Designing a minibinder for a Bacillota N-acetyltransferase

The target was an N-acetyltransferase from Bacillota: MIRKIKAEDKEIYIKMAHDFYRMPAVDHPVPDSYLEKTFEECLKSDTYAELFILEWEGKIAGYGLIAKTFSQEAGGMVYWLEELYILEEYRSKGLGSEYFRYMEEHKEEGVTRFRLEVEKENERAWKLYKRQGYDWLEYDQMIKEFC

The starting binder: MSDDNVPPEDLNALERILDVLDERVDELERRREETGSGAAREAYSEEIAELRAIADEIDVILERNGRLPYILLR

The predicted pose of the binder on its target:
Amino acid sequence: MIRKIKAEDKEIYIKMAHDFYRMPAVDHPVPDSYLEKTFEECLKSDTYAELFILEWEGKIAGYGLIAKTFSQEAGGMVYWLEELYILEEYRSKGLGSEYFRYMEEHKEEGVTRFRLEVEKENERAWKLYKRQGYDWLEYDQMIKEFC
Amino acid sequence: MSDDNVPPEDLNALERILDVLDERVDELERRREETGSGAAREAYSEEIAELRAIADEIDVILERNGRLPYILLR
Repeated sequence: MIRKIKAEDKEIYIKMAHDFYRMPAVDHPVPDSYLEKTFEECLKSDTYAELFILEWEGKIAGYGLIAKTFSQEAGGMVYWLEELYILEEYRSKGLGSEYFRYMEEHKEEGVTRFRLEVEKENERAWKLYKRQGYDWLEYDQMIKEFC
Repeated sequence: MSDDNVPPEDLNALERILDVLDERVDELERRREETGSGAAREAYSEEIAELRAIADEIDVILERNGRLPYILLR
């Protein structure tokens, strides 16, 4: 089951997100204070980002994070599927495909595009996304940090 | 859900079958895009749908055995 966050989810979300950012495949870990900031923002508002809890038989099994942008190229709201983390003991329950299905079925009116990031080397992942209807967006990304 | 554990070599074989299915769908999509025949385009679409249905069944098995990468990583 997929649901929106509640205030009491904070501690377990922080733990799961902390573990997510410490996985070997994650190149850019963040301070724990960023995780708290994200939770408080999503608890306060769903305008810029939204957090979801994945449950299995009434127990918290994972989380999902999306960011939201308006895009002229997409002609509407875009969901960035930023993070999906499933606790190891729940990874064989079909929760991943349930999450992707939930996002499509419950997307807000005016959403015209989903985006996600995947490395070309992660062939299992991008082939799965391709089978789910995703295609490559052929731009490289650049960043500039402030503070 | 079956009580049988799927052996790792069988999961590896299913992953190879997915690779073959993905390659075939890619080729059929290319042929569909290139053809000027409405009847041919419809036939390609039907075959693509059939292959995707098989791939979806394999994806269910793989997910149930911890093989699908639904953890969104960079």

Every structure and binding outcome described here was predicted by computer rather than measured.

1. The first candidate combined D19->N and E63->L. On the binder's first helix, D19 formed salt bridges with target R124 and K127. On its second, E63 lay against target G94 and hydrogen-bonded to the G96 and S97 backbone and the S97 side chain. Once both mutations were in, predicted affinity fell sharply, and the starting design remained the current lead. No reliable bound arrangement emerged. Leucine cannot make glutamate's hydrogen bonds and asparagine lacks aspartate's charge, so either loss could have mattered.

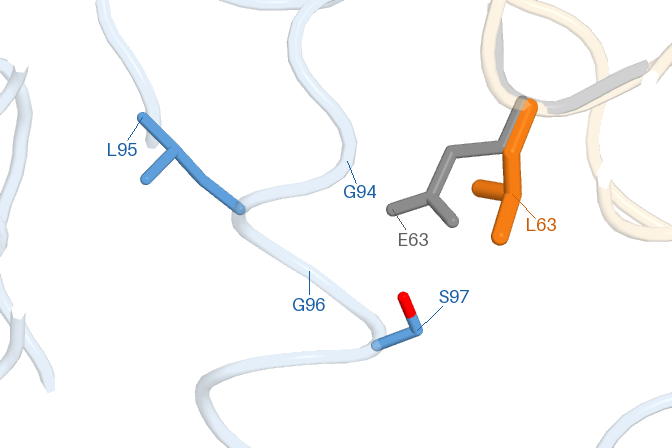
E63->L laid onto the earlier pose near target G94, L95, G96 and S97, with the old side chain gray, the new one orange and target residues blue. Dashes in these pictures mark polar contacts in a single prediction; the text follows the consensus of the predictions, so the two can differ.

2. Next came D59->E and E63->I, both on the second helix, where D59 paired with target R131 and E63 bonded to target G96 and S97. This variant was predicted to bind far less tightly than the current lead and was dropped. It could not be placed confidently on the target. Since D59->E kept its charge, the nonpolar isoleucine seemed the likelier cause, though neither mutation was tested alone.

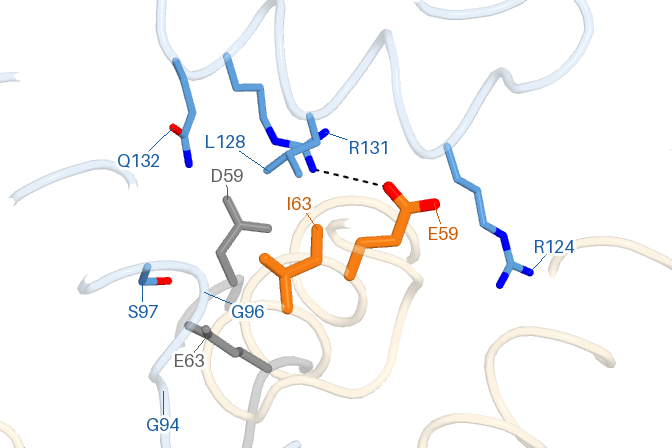
E63->I and D59->E near target G96, S97, L128 and R131.

3. E15->A changed a first-helix residue that rested on target R124 and bonded to it through the binder's backbone. R74->W changed the tip of the binder's tail, which grazed target A25 and D27. The predicted binding outlook was negative, and neither was kept. With the bound arrangement uncertain, contacts could not explain the decline.

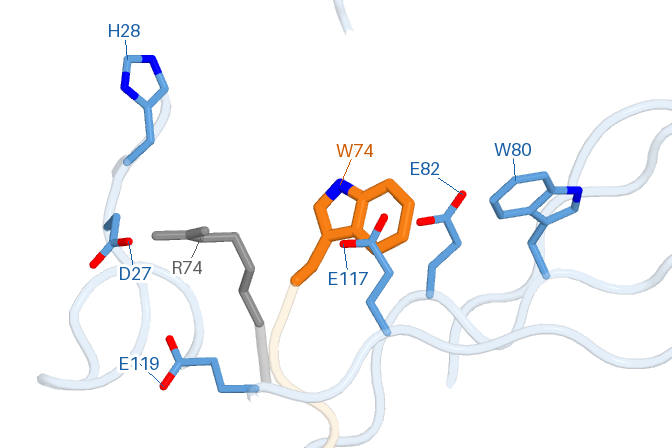
R74->W near target D27, W80, E82 and E117.

4. N65->E altered a second-helix residue with no lasting target contact, while L68->F enlarged a tail residue lying against target L128. With both in the sequence, predicted affinity was about unchanged, so the current lead stayed. E65 found no partner, but F68 reached target G96, S97 and F100 as well as L128. Binder Y70 meanwhile left G96 and F100 for target I86 and R91, suggesting that one ring had simply displaced another.

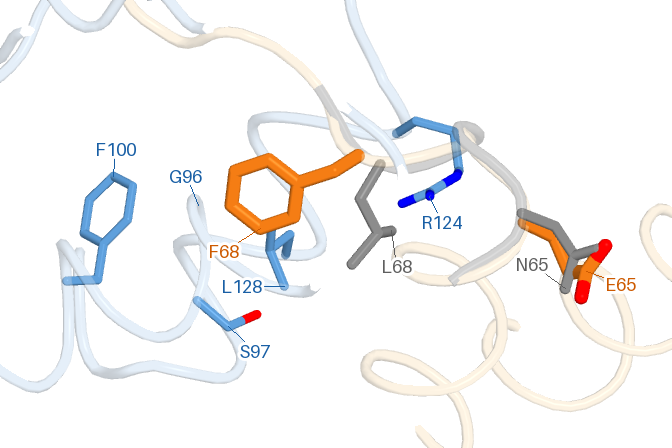
L68->F and N65->E with target G96, S97, F100 and L128.

5. D56->F and R64->L replaced charged second-helix residues that only brushed target Q132 and S92, respectively. The variant was predicted to bind more tightly and became the current lead. F56 settled against target R101 and L64 against target K93, while binder E63 gained a hydrogen bond to the target's L95 backbone. Arginine and lysine carry their charges on long hydrocarbon stems, which probably offered both new side chains a surface to cover.

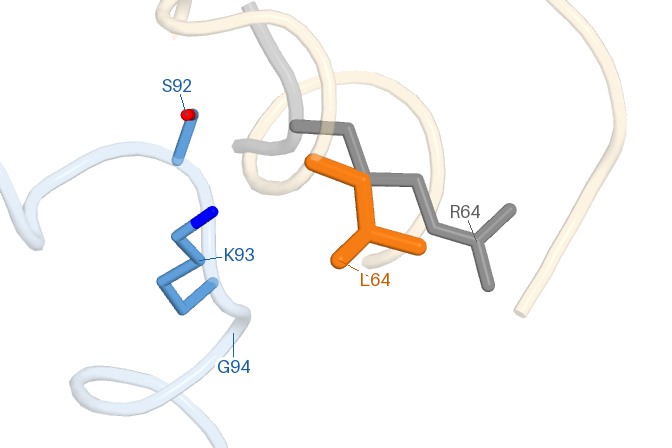
R64->L beside target S92, K93 and G94.

6. This candidate paired A49->R, at a second-helix position without a steady partner, with L72->F in the tail. L72 sat among target L81, E83, L84, F100, L116 and Y129, its backbone bonded to that of L84. The computed binding outlook was neutral, and both mutations were left behind. R49 stayed unengaged. F72 occupied much the same pocket, adding target E82 but losing Y129 and the backbone bond, so the extra bulk apparently brought no net benefit.

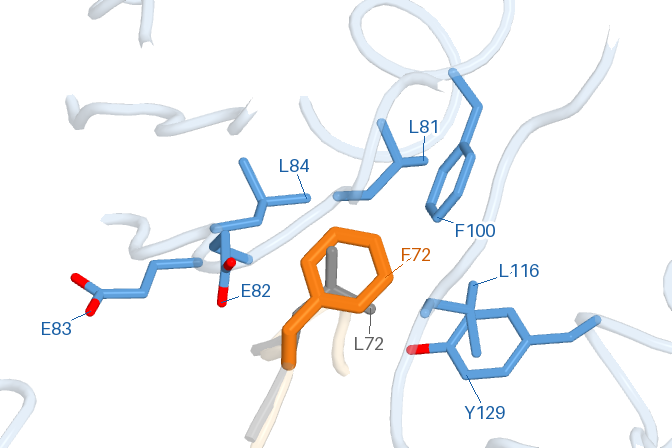
L72->F among target L81, L84, F100, L116 and Y129.

7. L64->A shortened the second-helix side chain covering target K93. Once alanine was in place, predicted affinity was lower, so leucine stayed. A64 only skimmed target S92, K93 and G94. This single mutation suggested that position 64 needed enough nonpolar reach to lie along the lysine.

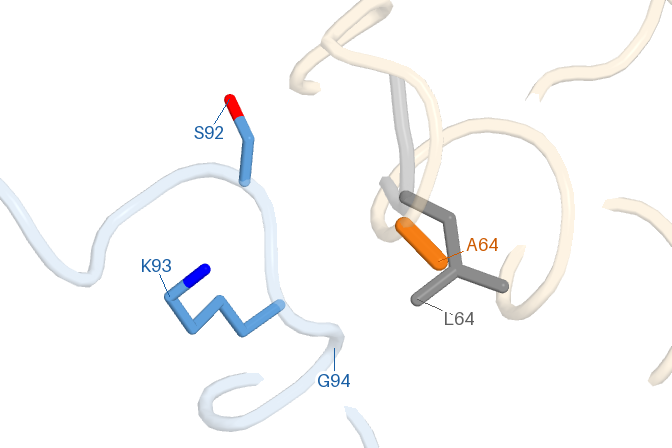
L64->A beside target S92, K93 and G94.

8. P69->N replaced a tail proline that rested on target R124 and A125. The variant was predicted to bind more tightly and took over as the current lead. N69 itself made only glancing contact with target R91, but the backbone of binder G66 gained a hydrogen bond to target S92. Removing proline's rigid ring may have let the tail settle more comfortably.

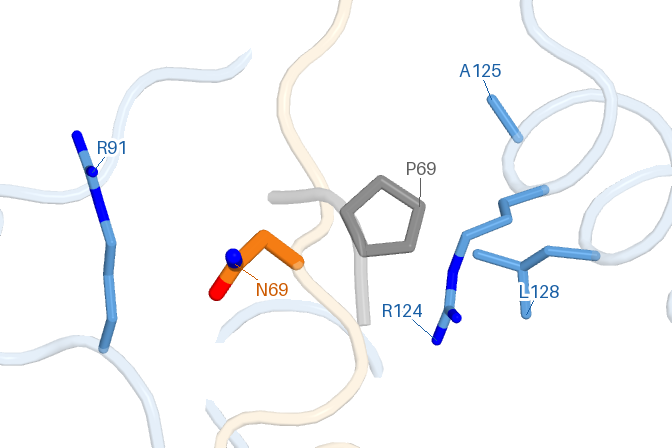
P69->N with target R91, R124, A125 and L128.

9. I71->R put a charge where the tail touched target F20 and M23. The modelled binding outlook was neutral, and isoleucine was retained. R71 kept M23 and gained a bond from its backbone to target Y129, but lost F20 and approached the positive charge of target R91. These gains and costs plausibly cancelled.

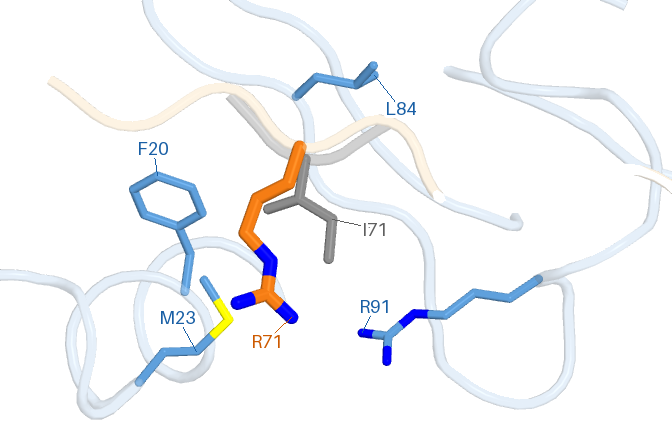
I71->R near target F20, M23, L84 and R91.

10. R52->Q removed a charge from the second helix. R52 leaned on target R131 and hydrogen-bonded to the backbone of target K130, close to that lysine's like charge. With glutamine in the sequence, predicted affinity held about level, and the mutation was not adopted. Q52 kept both the packing and the bond, so relieving the repulsion seemed to be worth little.

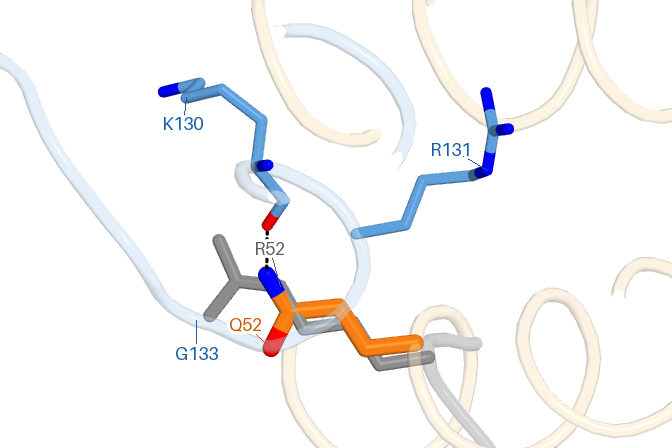
R52->Q beside target K130, R131 and G133.

11. R52->Q, at the contact with target K130 and R131, was then paired with G66->S, where the tail's backbone bonded to target S92. This variant was predicted to bind less tightly than the current lead and was set aside. Q52 behaved as before, but S66 lost the bond. Because R52->Q alone had been neutral, serine was the likely cause, perhaps because the loop needed a backbone shape that glycine adopts more easily.

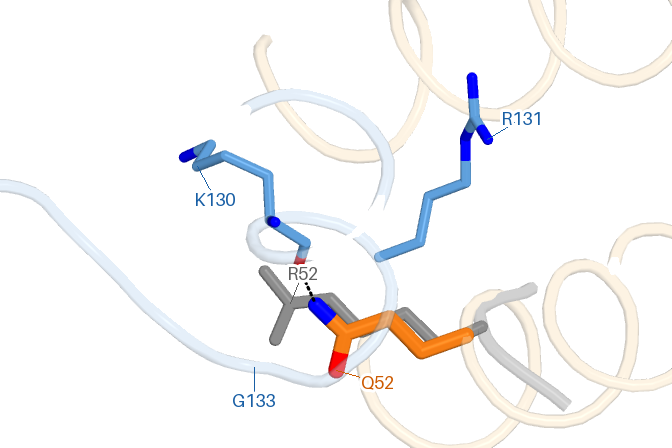
The R52->Q mutation of this pair, with target K130, R131 and G133.

12. D22->V replaced a first-helix aspartate that both pressed against target R131 and formed a salt bridge with it. The predicted binding outlook was positive, making this the current lead. V22 kept the packing without the charge. Elsewhere, binder E57 gained a salt bridge to target R101 and binder F56 reached target Q132, while target K130 lost both its bridge to binder E29 and its proximity to binder R52's like charge. The benefit may have come from both helices resettling.

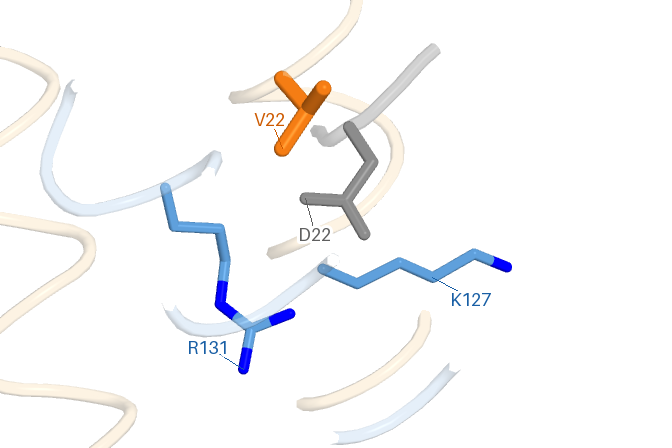
D22->V beside target K127 and R131.

13. E63->Y came with R67->K. E63 hydrogen-bonded to the target backbone at L95, G96 and S97, and the tail's R67 bonded through its own backbone to target R124. Once both were introduced, predicted affinity dropped steeply, and the current lead stood. No dependable complex was obtained. R67->K was chemically mild, whereas tyrosine probably could not replace a carboxylate at the start of a target helix, where exposed backbone NH groups favor a negative charge.

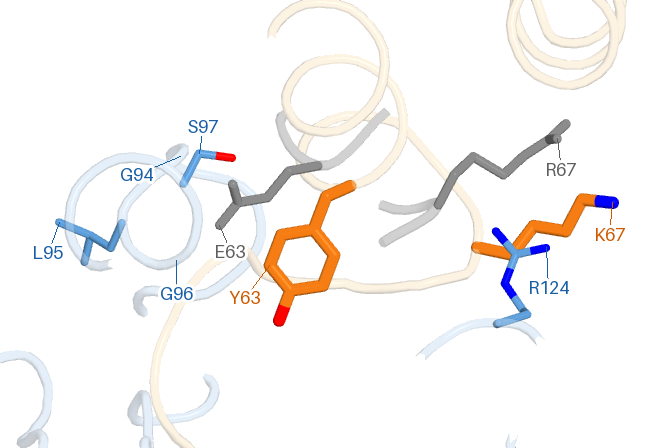
E63->Y and R67->K laid onto the earlier pose, with target G94 through S97 and R124.

14. E63->K reversed the charge facing that same helix start, and Y70->W enlarged a tail ring. Y70 nestled among target L84, G96, S97, F100 and L128, hydrogen-bonding to S97 and Q132. The variant was predicted to bind far less tightly and was discarded. Its position on the target was unresolved. Lysine would be expected to suit backbone NH groups poorly, and any separate cost of tryptophan remained unknown.

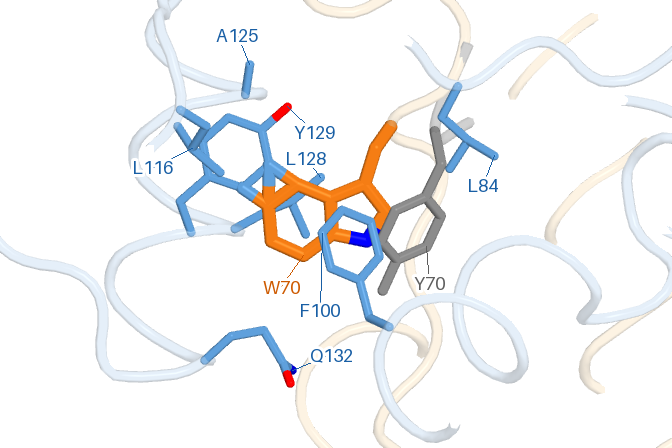
Y70->W among target L84, F100, L128, Y129 and Q132.

15. V22->D restored the original aspartate where valine met target R131, and L64->A trimmed the leucine lying on target K93. The computed binding outlook was negative, so V22 and L64 stayed. D22 regained its salt bridge, but A64 scarcely reached the target and binder I71 lost target M23. This agreed with the earlier single mutations at both positions, and suggested that restored salt bridges did not make up for lost packing.

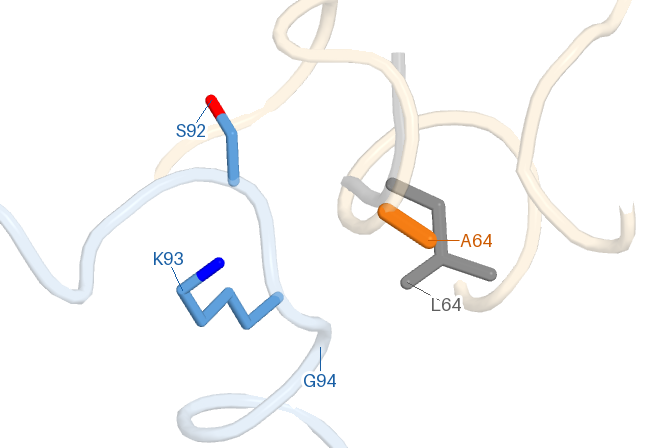
The L64->A mutation of this pair, with target S92, K93 and G94.

16. F56->E replaced the second-helix ring that spanned target S97, R101 and Q132. With glutamate in the sequence, predicted affinity was lower, and phenylalanine was kept. E56 formed a salt bridge with R101, but neighboring binder E57 lost its own. The design had apparently swapped one bridge for another while giving up a broad packing surface.

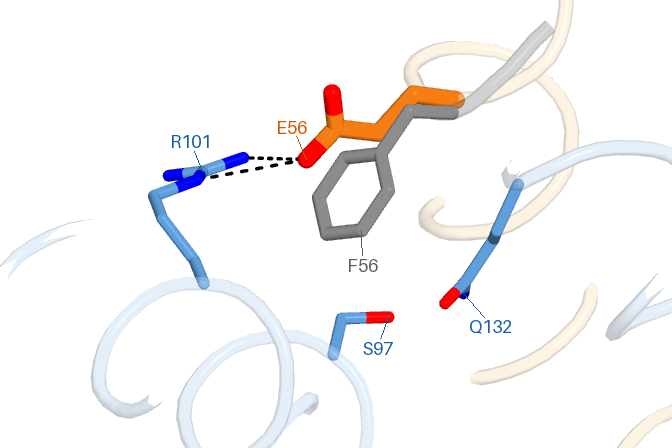
F56->E near target S97, R101 and Q132.

17. E63->S shortened the side chain bonded to target L95, G96 and S97, while L73->K changed a tail residue in faint contact with target E82 and E117. The variant was predicted to bind much less tightly and went no further. It had no convincing bound arrangement. Serine can hydrogen-bond but probably lacked the reach and charge needed here, and any attraction between lysine and the target's glutamates did not compensate.

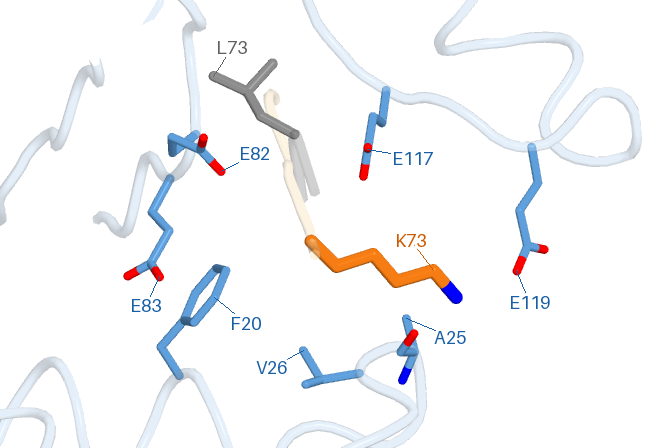
L73->K laid onto the earlier pose, near target F20, E82, E83 and E117.

18. E57->D shortened the second-helix partner of target R101, and E63->S again changed the residue facing target G94 through S97. The predicted binding outlook was strongly negative, and neither was adopted. Placement was once more uncertain. Every candidate lacking E63 had fared this way whatever its other mutation, which pointed to that glutamate as an anchor, although it was never changed alone.

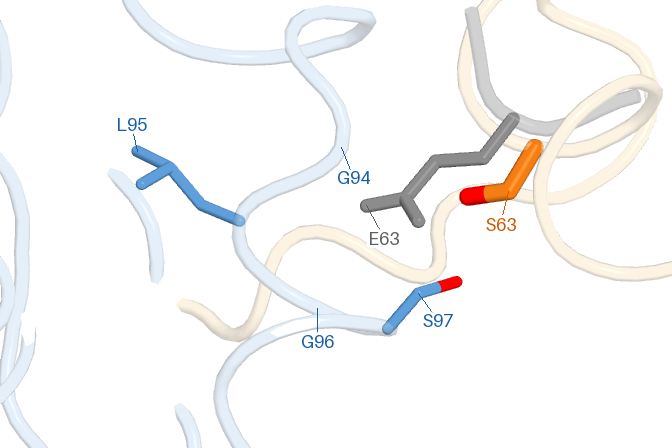
E63->S laid onto the earlier pose, beside target G94, L95, G96 and S97.

19. L73->P and R74->Q changed the end of the tail, where both residues lightly brushed target E82 and E117, and R74 also grazed target F20. Once both were in the sequence, predicted affinity rose, and this became the current lead. P73 rested on E117. Q74 lay against target A125, hydrogen-bonded to target Y129 and bonded through its backbone to target N122. Binder Y70 and L72 also gained contact with target Y129 and L116, respectively. Proline may have steadied the tail while glutamine secured its tip, but their contributions were not separated.

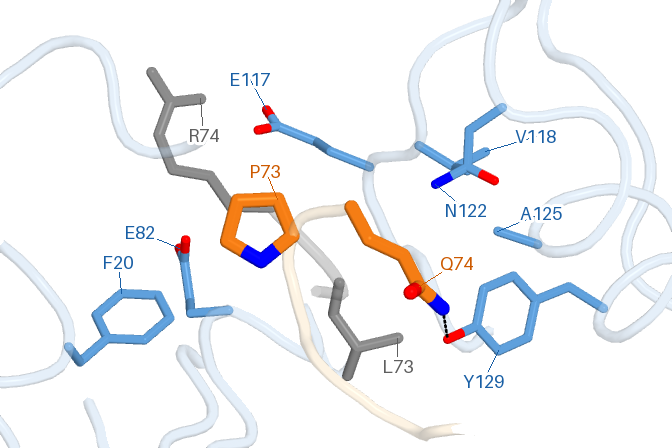
R74->Q and L73->P, with the old binder laid onto the new pose, near target E117, N122, A125 and Y129.

That last candidate was the best overall, and was predicted to bind far better than the starting design. It carried D22->V, D56->F, R64->L, P69->N, L73->P and R74->Q.

The final binder: MSDDNVPPEDLNALERILDVLVERVDELERRREETGSGAAREAYSEEIAELRAIAFEIDVILELNGRLNYILPQ

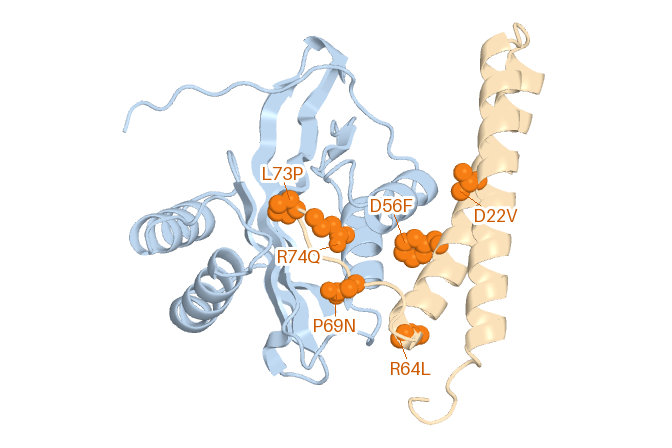
The final complex, with the target pale blue, the binder pale orange and side chains that differ from the start as orange spheres.

Above all, the predictions favored glutamate at binder position 63, hydrogen-bonded to the start of the target helix at L95, G96 and S97. They also favored nonpolar side chains against the target's long, positively charged residues: valine at 22 on R131, phenylalanine at 56 on R101 and leucine at 64 on K93. In the final model, binder E15, D26, E57 and D59 added salt bridges to target R124, K130, R101 and R131, respectively.

The favored tail set an aromatic Y70 against target F100 and L128, a nonpolar I71 against target F20 and M23, and L72 in the pocket around target L84. It kept glycine at 66, had asparagine in place of proline at 69, and ended in proline and glutamine. Phenylalanine at 68 or 72 and arginine at 71 brought no evident gain. The predictions argued against replacing E63, shrinking L64, putting an acid at 56 or a serine at 66, and assuming that a salt bridge would beat good packing.